The binder covered a patch of a putative pre-16S rRNA nuclease from a Chloroflexota bacterium, where short strands and a loop lay beside helices. The surface was largely nonpolar, with charged side chains scattered among its hydrophobic ones. All structures and binding outcomes described here were computational predictions, and none was measured.

Target sequence: MRYLALDVGNKRVGVAVGSSEARIATPLTVIERTSVEQDAARILAIAREYEVEQIIVGLPRNADNSTSEQETLTRAYSAQLESALHLPITFYDERYSTSAALAQQRTRGVNEKRGRATLDANAAAVILQDFLDKLDVEG

Starting minibinder, 71 residues: MSRRKRRRSLKQLEEIIEFAEMFKKHGIPSSEELDKILEKMKKALKNGASHEEAKSLIKEYRSIMWELRLQ

On the binder's first helix, Ile16 lay against target Ala22 and Ile24, Phe19 and Phe23 covered target Val17 and Tyr50, and Glu15 and Glu18 formed salt bridges with target Arg2. Its third helix ran past target Ile24 toward Asn122. Each trial applied swaps to the incumbent, the best design so far.

Trial 1 changed binder phenylalanine 19 to tyrosine and phenylalanine 23 to tryptophan. Predicted binding was greatly reduced. Both original rings had rested on the target's strands, where an added hydroxyl or a larger ring may have fitted poorly, but no reliable pose emerged to check this.

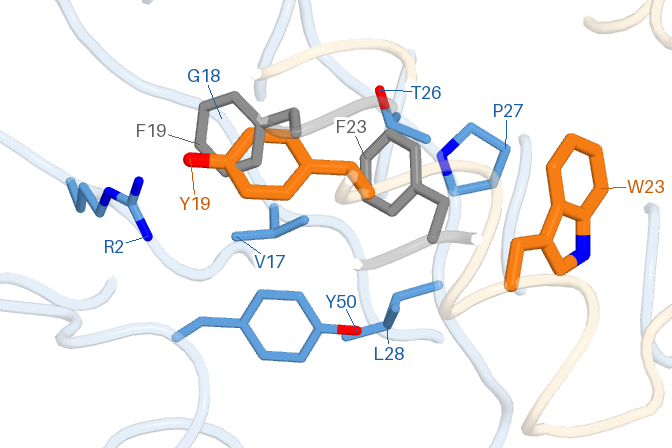
Binder phenylalanine 19 to tyrosine and phenylalanine 23 to tryptophan near target Val17 and Tyr50, with old side chains gray, new ones orange and target residues blue. The close-ups each come from a single predicted structure, whose polar contacts are dashed; some don't hold up in repeat predictions, and the text doesn't count them.

Trial 2 swapped phenylalanine 23 to methionine and tyrosine 61 to arginine, and predicted binding was sharply reduced. The variant could not be placed confidently. Binder Tyr61 had leaned on target Ile24, a hydrophobic partner probably ill suited to a charge.

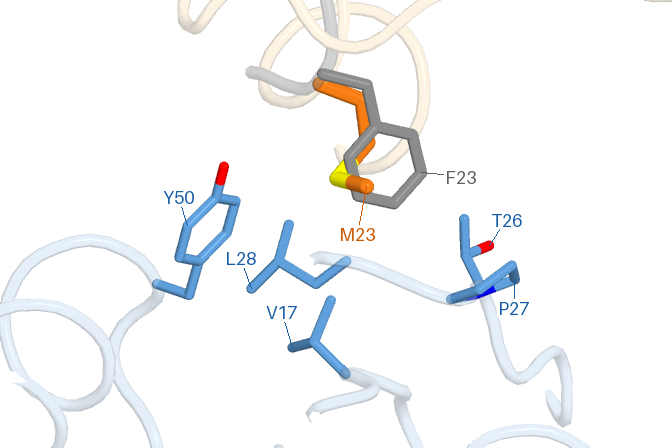
Binder phenylalanine 23 to methionine near target Val17, Leu28 and Tyr50.

In trial 3, glutamate 18 to arginine and arginine 62 to leucine greatly reduced predicted binding. The original side chains had formed salt bridges with target Arg2 and Asp133, respectively. Neither replacement could supply the same charge, a plausible cause, although the new pose was uncertain.

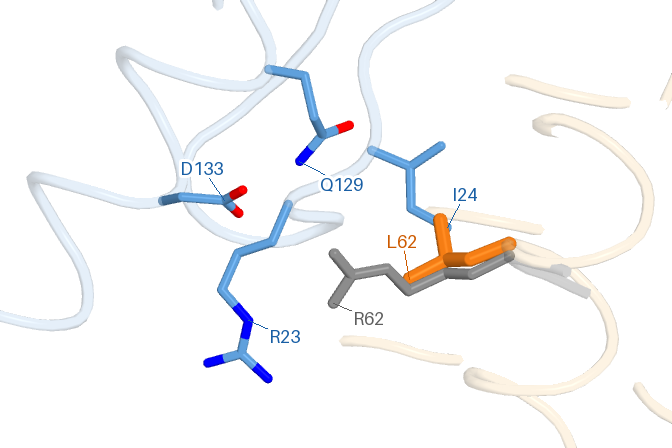
Binder arginine 62 to leucine near target Ile24 and Asp133, with the variant laid onto the earlier pose.

Trial 4 combined glutamine 12 to tryptophan, glutamate 18 to asparagine and isoleucine 28 to valine. Predicted binding was reduced. The tryptophan traded hydrogen bonds with target Ala22 and Arg23 for one to the Glu21 backbone. The neutral asparagine only grazed target Arg2, and the shorter valine scarcely reached target Leu28, so lost charge pairing or looser packing could have contributed.

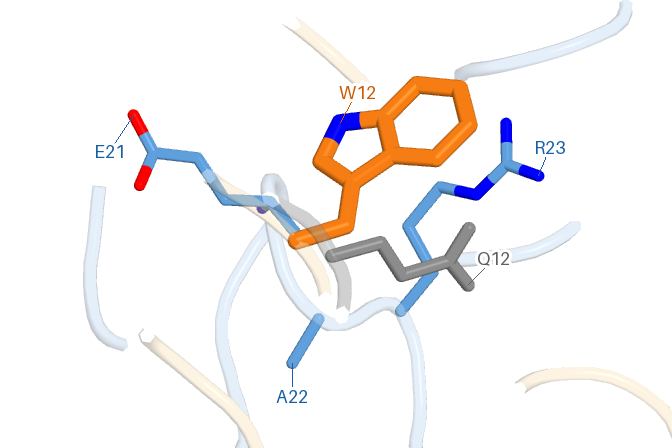
Binder glutamine 12 to tryptophan beside target Glu21, Ala22 and Arg23.

Trial 5, glutamate 15 to asparagine with glutamine 71 to aspartate, also reduced predicted binding. In a shifted pose, binder Asn15 lacked the salt bridge to target Arg2 and the hydrogen bond to target Ser19. The binder's end also lost its backbone hydrogen bond with target Arg108.

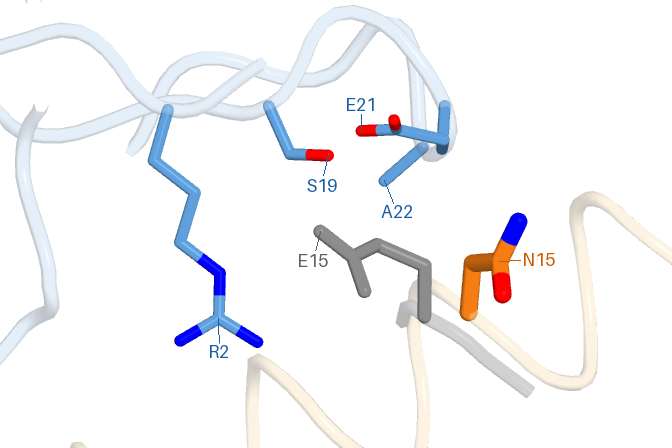
Binder glutamate 15 to asparagine near target Arg2 and Ser19.

Trial 6 changed isoleucine 16 to methionine, tyrosine 61 to valine and tryptophan 66 to phenylalanine. Predicted binding was reduced. The binder adopted a different pose, with its Phe66 against target Leu28, Thr118 and Ala121. Neither the methionine nor the valine kept the contact with target Ile24, and the new packing apparently did not compensate.

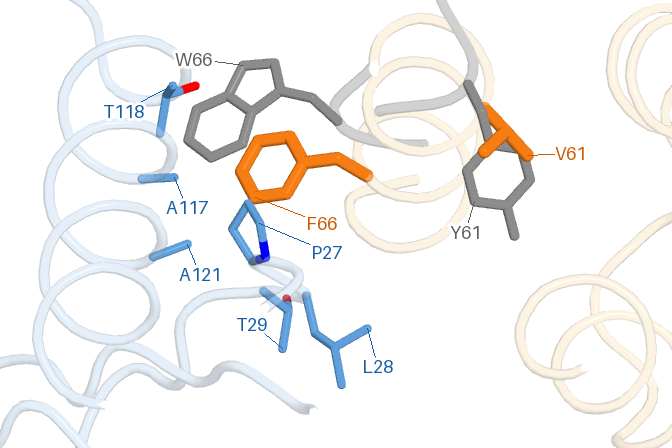
Binder tryptophan 66 to phenylalanine and tyrosine 61 to valine, with target Leu28, Thr118 and Ala121 and the old binder laid onto the new pose.

With glutamate 15 to aspartate and histidine 26 to tyrosine in trial 7, predicted binding was much reduced. The shorter acid may have struggled to reach target Arg2, and the histidine's hydrogen bond to target Glu49 may have been missed. No dependable pose was available to settle the matter.

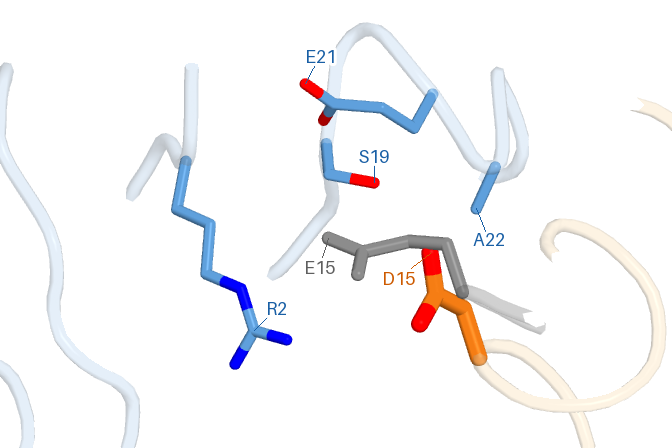
Binder glutamate 15 to aspartate near target Arg2 and Ser19.

Trial 8 swapped glutamine 12 to arginine and methionine 22 to lysine, which reduced predicted binding. Although the lysine hydrogen-bonded to the backbone of target Glu49, the arginine sat near target Arg23, probably causing repulsion. Binder Phe19 and Phe23 also lost some of their original contacts. The starting design remained the incumbent.

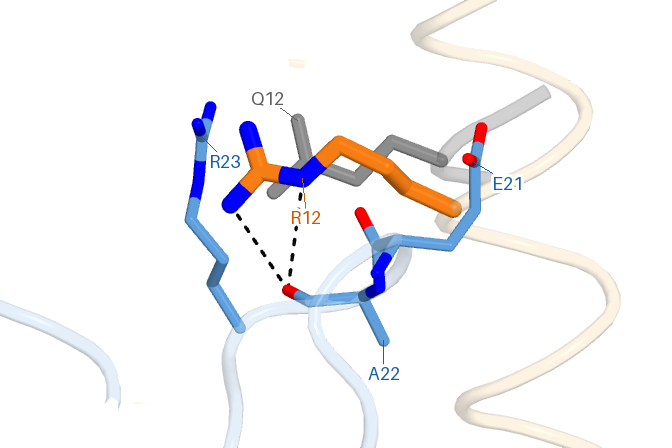
Binder glutamine 12 to arginine beside target Ala22 and Arg23.

Trial 9 changed methionine 22 to alanine and leucine 68 to phenylalanine. Predicted binding was improved, and both swaps were carried forward. The small alanine still touched target Tyr50. Whereas the leucine had made no lasting contact, binder Phe68 rested against target Pro27 and Asn122, and its backbone hydrogen-bonded to target Arg114 and Asn122. The pose shifted, and binder Arg8 gained a salt bridge with target Glu21. Aromatic rings often sit well against proline, which may have helped, but neither swap was tested alone.

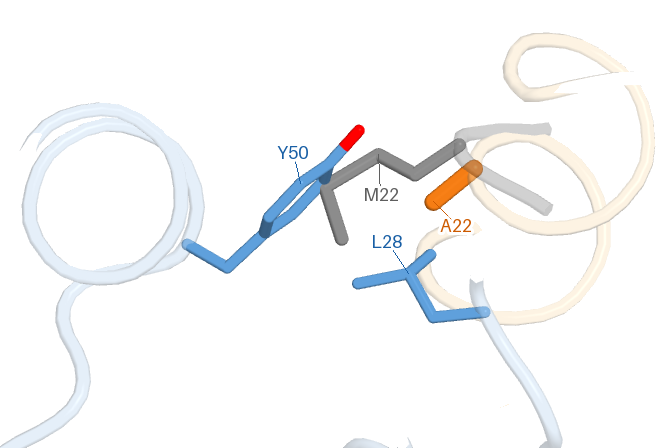
Binder methionine 22 to alanine near target Leu28 and Tyr50, with the old binder laid onto the new pose.

In trial 10, lysine 11 to arginine, arginine 62 to lysine and arginine 69 to asparagine left predicted binding essentially unchanged, so the incumbent stayed. Binder Arg11 only brushed target Glu21, and the asparagine gave up hydrogen bonds to target Ala25 and Gln129. A salt bridge from binder Lys62 to target Asp133, with extra packing by binder Trp66, may have offset that loss.

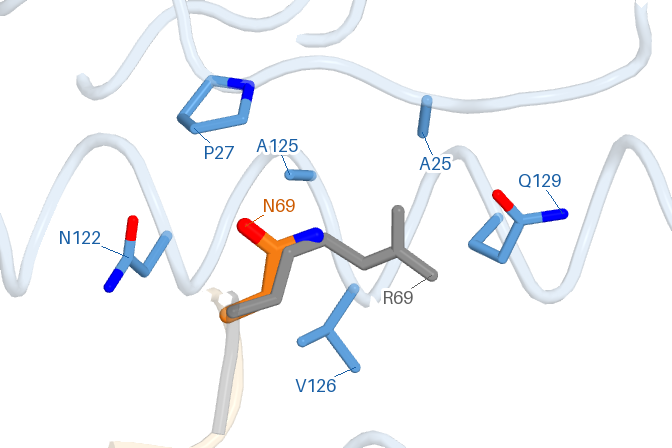
Binder arginine 69 to asparagine near target Ala25, Ala125 and Gln129.

Trial 11 combined isoleucine 16 to histidine, glutamate 18 to arginine and arginine 62 to lysine. Predicted binding was severely reduced, with no trustworthy pose. Because the lysine had been tolerated in trial 10, the likelier causes were a polar histidine facing target Ile24 and a positive charge facing target Arg2.

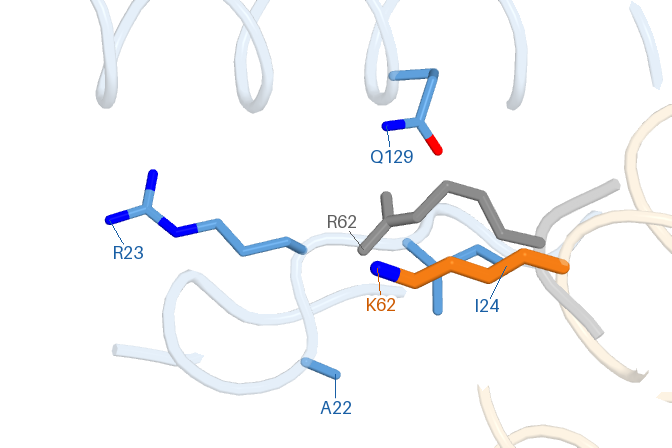
Binder arginine 62 to lysine near target Arg23 and Ile24.

Trial 12 changed alanine 20 to glycine, phenylalanine 23 to valine and isoleucine 28 to glutamate. Predicted binding was about the same, and the swaps were not kept. The glycine made no stable contact, the valine met target Leu28, and the glutamate touched target Ala117 in place of the isoleucine's broader packing. New contacts from binder His26 to target Glu49 and Tyr50 may have balanced the losses.

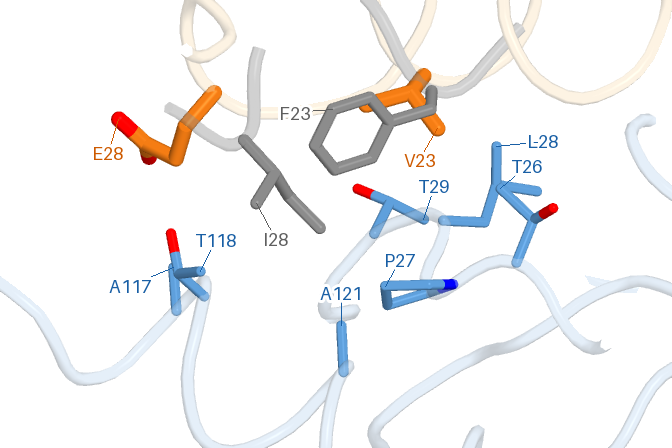
Binder isoleucine 28 to glutamate and phenylalanine 23 to valine near target Leu28 and Ala117.

Trial 13 introduced alanine 22 to proline, isoleucine 58 to alanine and arginine 62 to threonine, greatly reducing predicted binding. The pose was unresolved. Proline lacks the backbone hydrogen that a helix needs and may have distorted the binder opposite target Tyr50. Threonine was probably too short to replace the arginine's bond to the backbone of target Arg23.

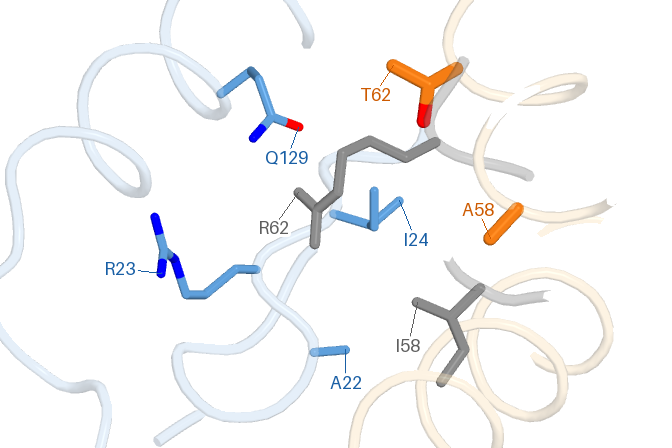
Binder arginine 62 to threonine and isoleucine 58 to alanine near target Arg23 and Ile24.

After isoleucine 16 to valine and alanine 20 to proline in trial 14, predicted binding was strongly reduced. The valine hardly reached target Ala22 and Ile24, and binder Arg8 lost its salt bridge with target Glu21. The proline, like the alanine, only skimmed target Thr26, so any harm from it more likely came through helix strain.

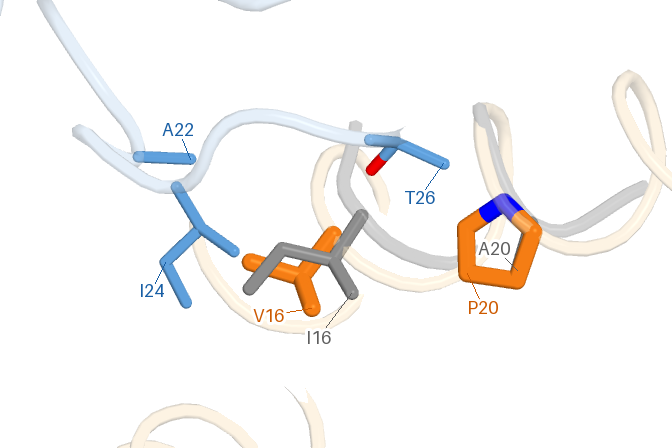
Binder isoleucine 16 to valine and alanine 20 to proline near target Ala22, Ile24 and Thr26.

Trial 15 combined phenylalanine 23 to glutamine, lysine 25 to leucine and leucine 70 to alanine. Predicted binding was greatly improved, making this variant the incumbent. The glutamine preserved packing against target Thr26 and Pro27, binder Leu25 gave up a salt bridge with target Glu49, and binder Ala70 had no persistent contact. Elsewhere, binder His26 gained packing with target Tyr50, as did binder Ile28 with target Ala117. These modest changes did not explain so large a gain or single out one swap.

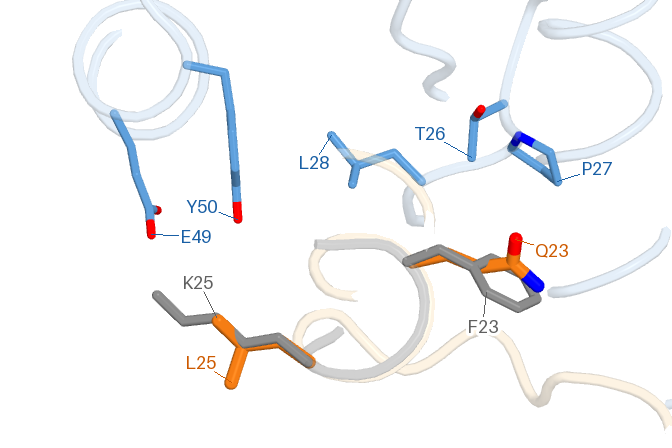
Binder phenylalanine 23 to glutamine and lysine 25 to leucine near target Thr26, Pro27, Glu49 and Tyr50.

Trial 16 swapped glutamate 15 to aspartate and alanine 22 to glutamate. Predicted binding was greatly reduced. Binder Glu22 paired with target Arg2, but binder Asp15 lost the links to target Arg2 and Ser19. The pose shifted, and binder Arg8 and Gln12 let go of target Glu21, suggesting that the relocated salt bridge was a poor substitute.

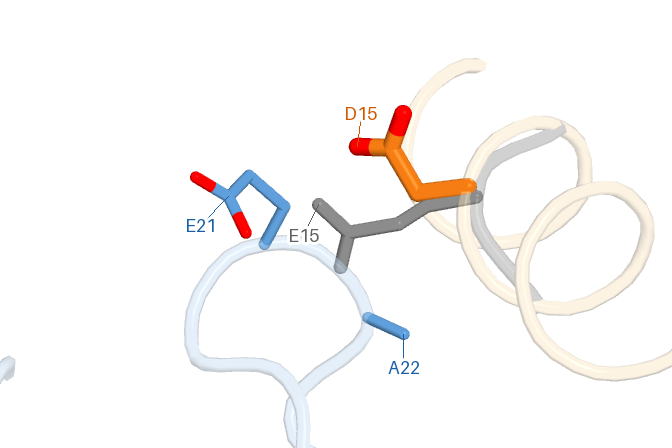
Binder glutamate 15 to aspartate near target Glu21 and Ala22, with the old binder laid onto the new pose.

The best design overall came from trial 15 and carried Ala22, Gln23, Leu25, Phe68 and Ala70. Its interface was confidently modelled, and its predicted binding was greatly improved over the start.

Final sequence: MSRRKRRRSLKQLEEIIEFAEAQKLHGIPSSEELDKILEKMKKALKNGASHEEAKSLIKEYRSIMWEFRAQ

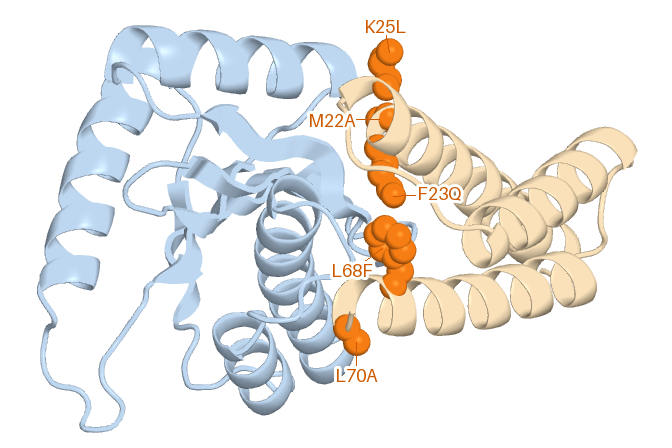
The final complex, with the target pale blue, the binder pale orange and side chains that differ from the start as orange spheres.

Since swaps always came in groups, the preferences at single positions remained inferences. The predictions favored glutamates at binder positions 15 and 18 facing target Arg2, with binder Arg8 and Gln12 engaging target Glu21. They also favored a hydrophobic center, with binder Ile16 and Tyr61 on target Ile24 and binder Phe19 on target Val17 and Tyr50. On the third helix, the best design paired a long basic side chain at binder position 62 with target Arg23's backbone and set an aromatic ring at 68 against target Pro27 and Asn122.

Alanine sufficed at binder position 22, and position 23 needed no ring. Binder His26, Ile28 and Arg69 extended the interface, though the latter two were replaced in combinations without a clear predicted cost. The predictions favored avoiding prolines within the first helix, shortened or reversed acids opposite target Arg2, a positive side chain at binder position 12, charges at 22, and extra bulk at 19 and 23 together.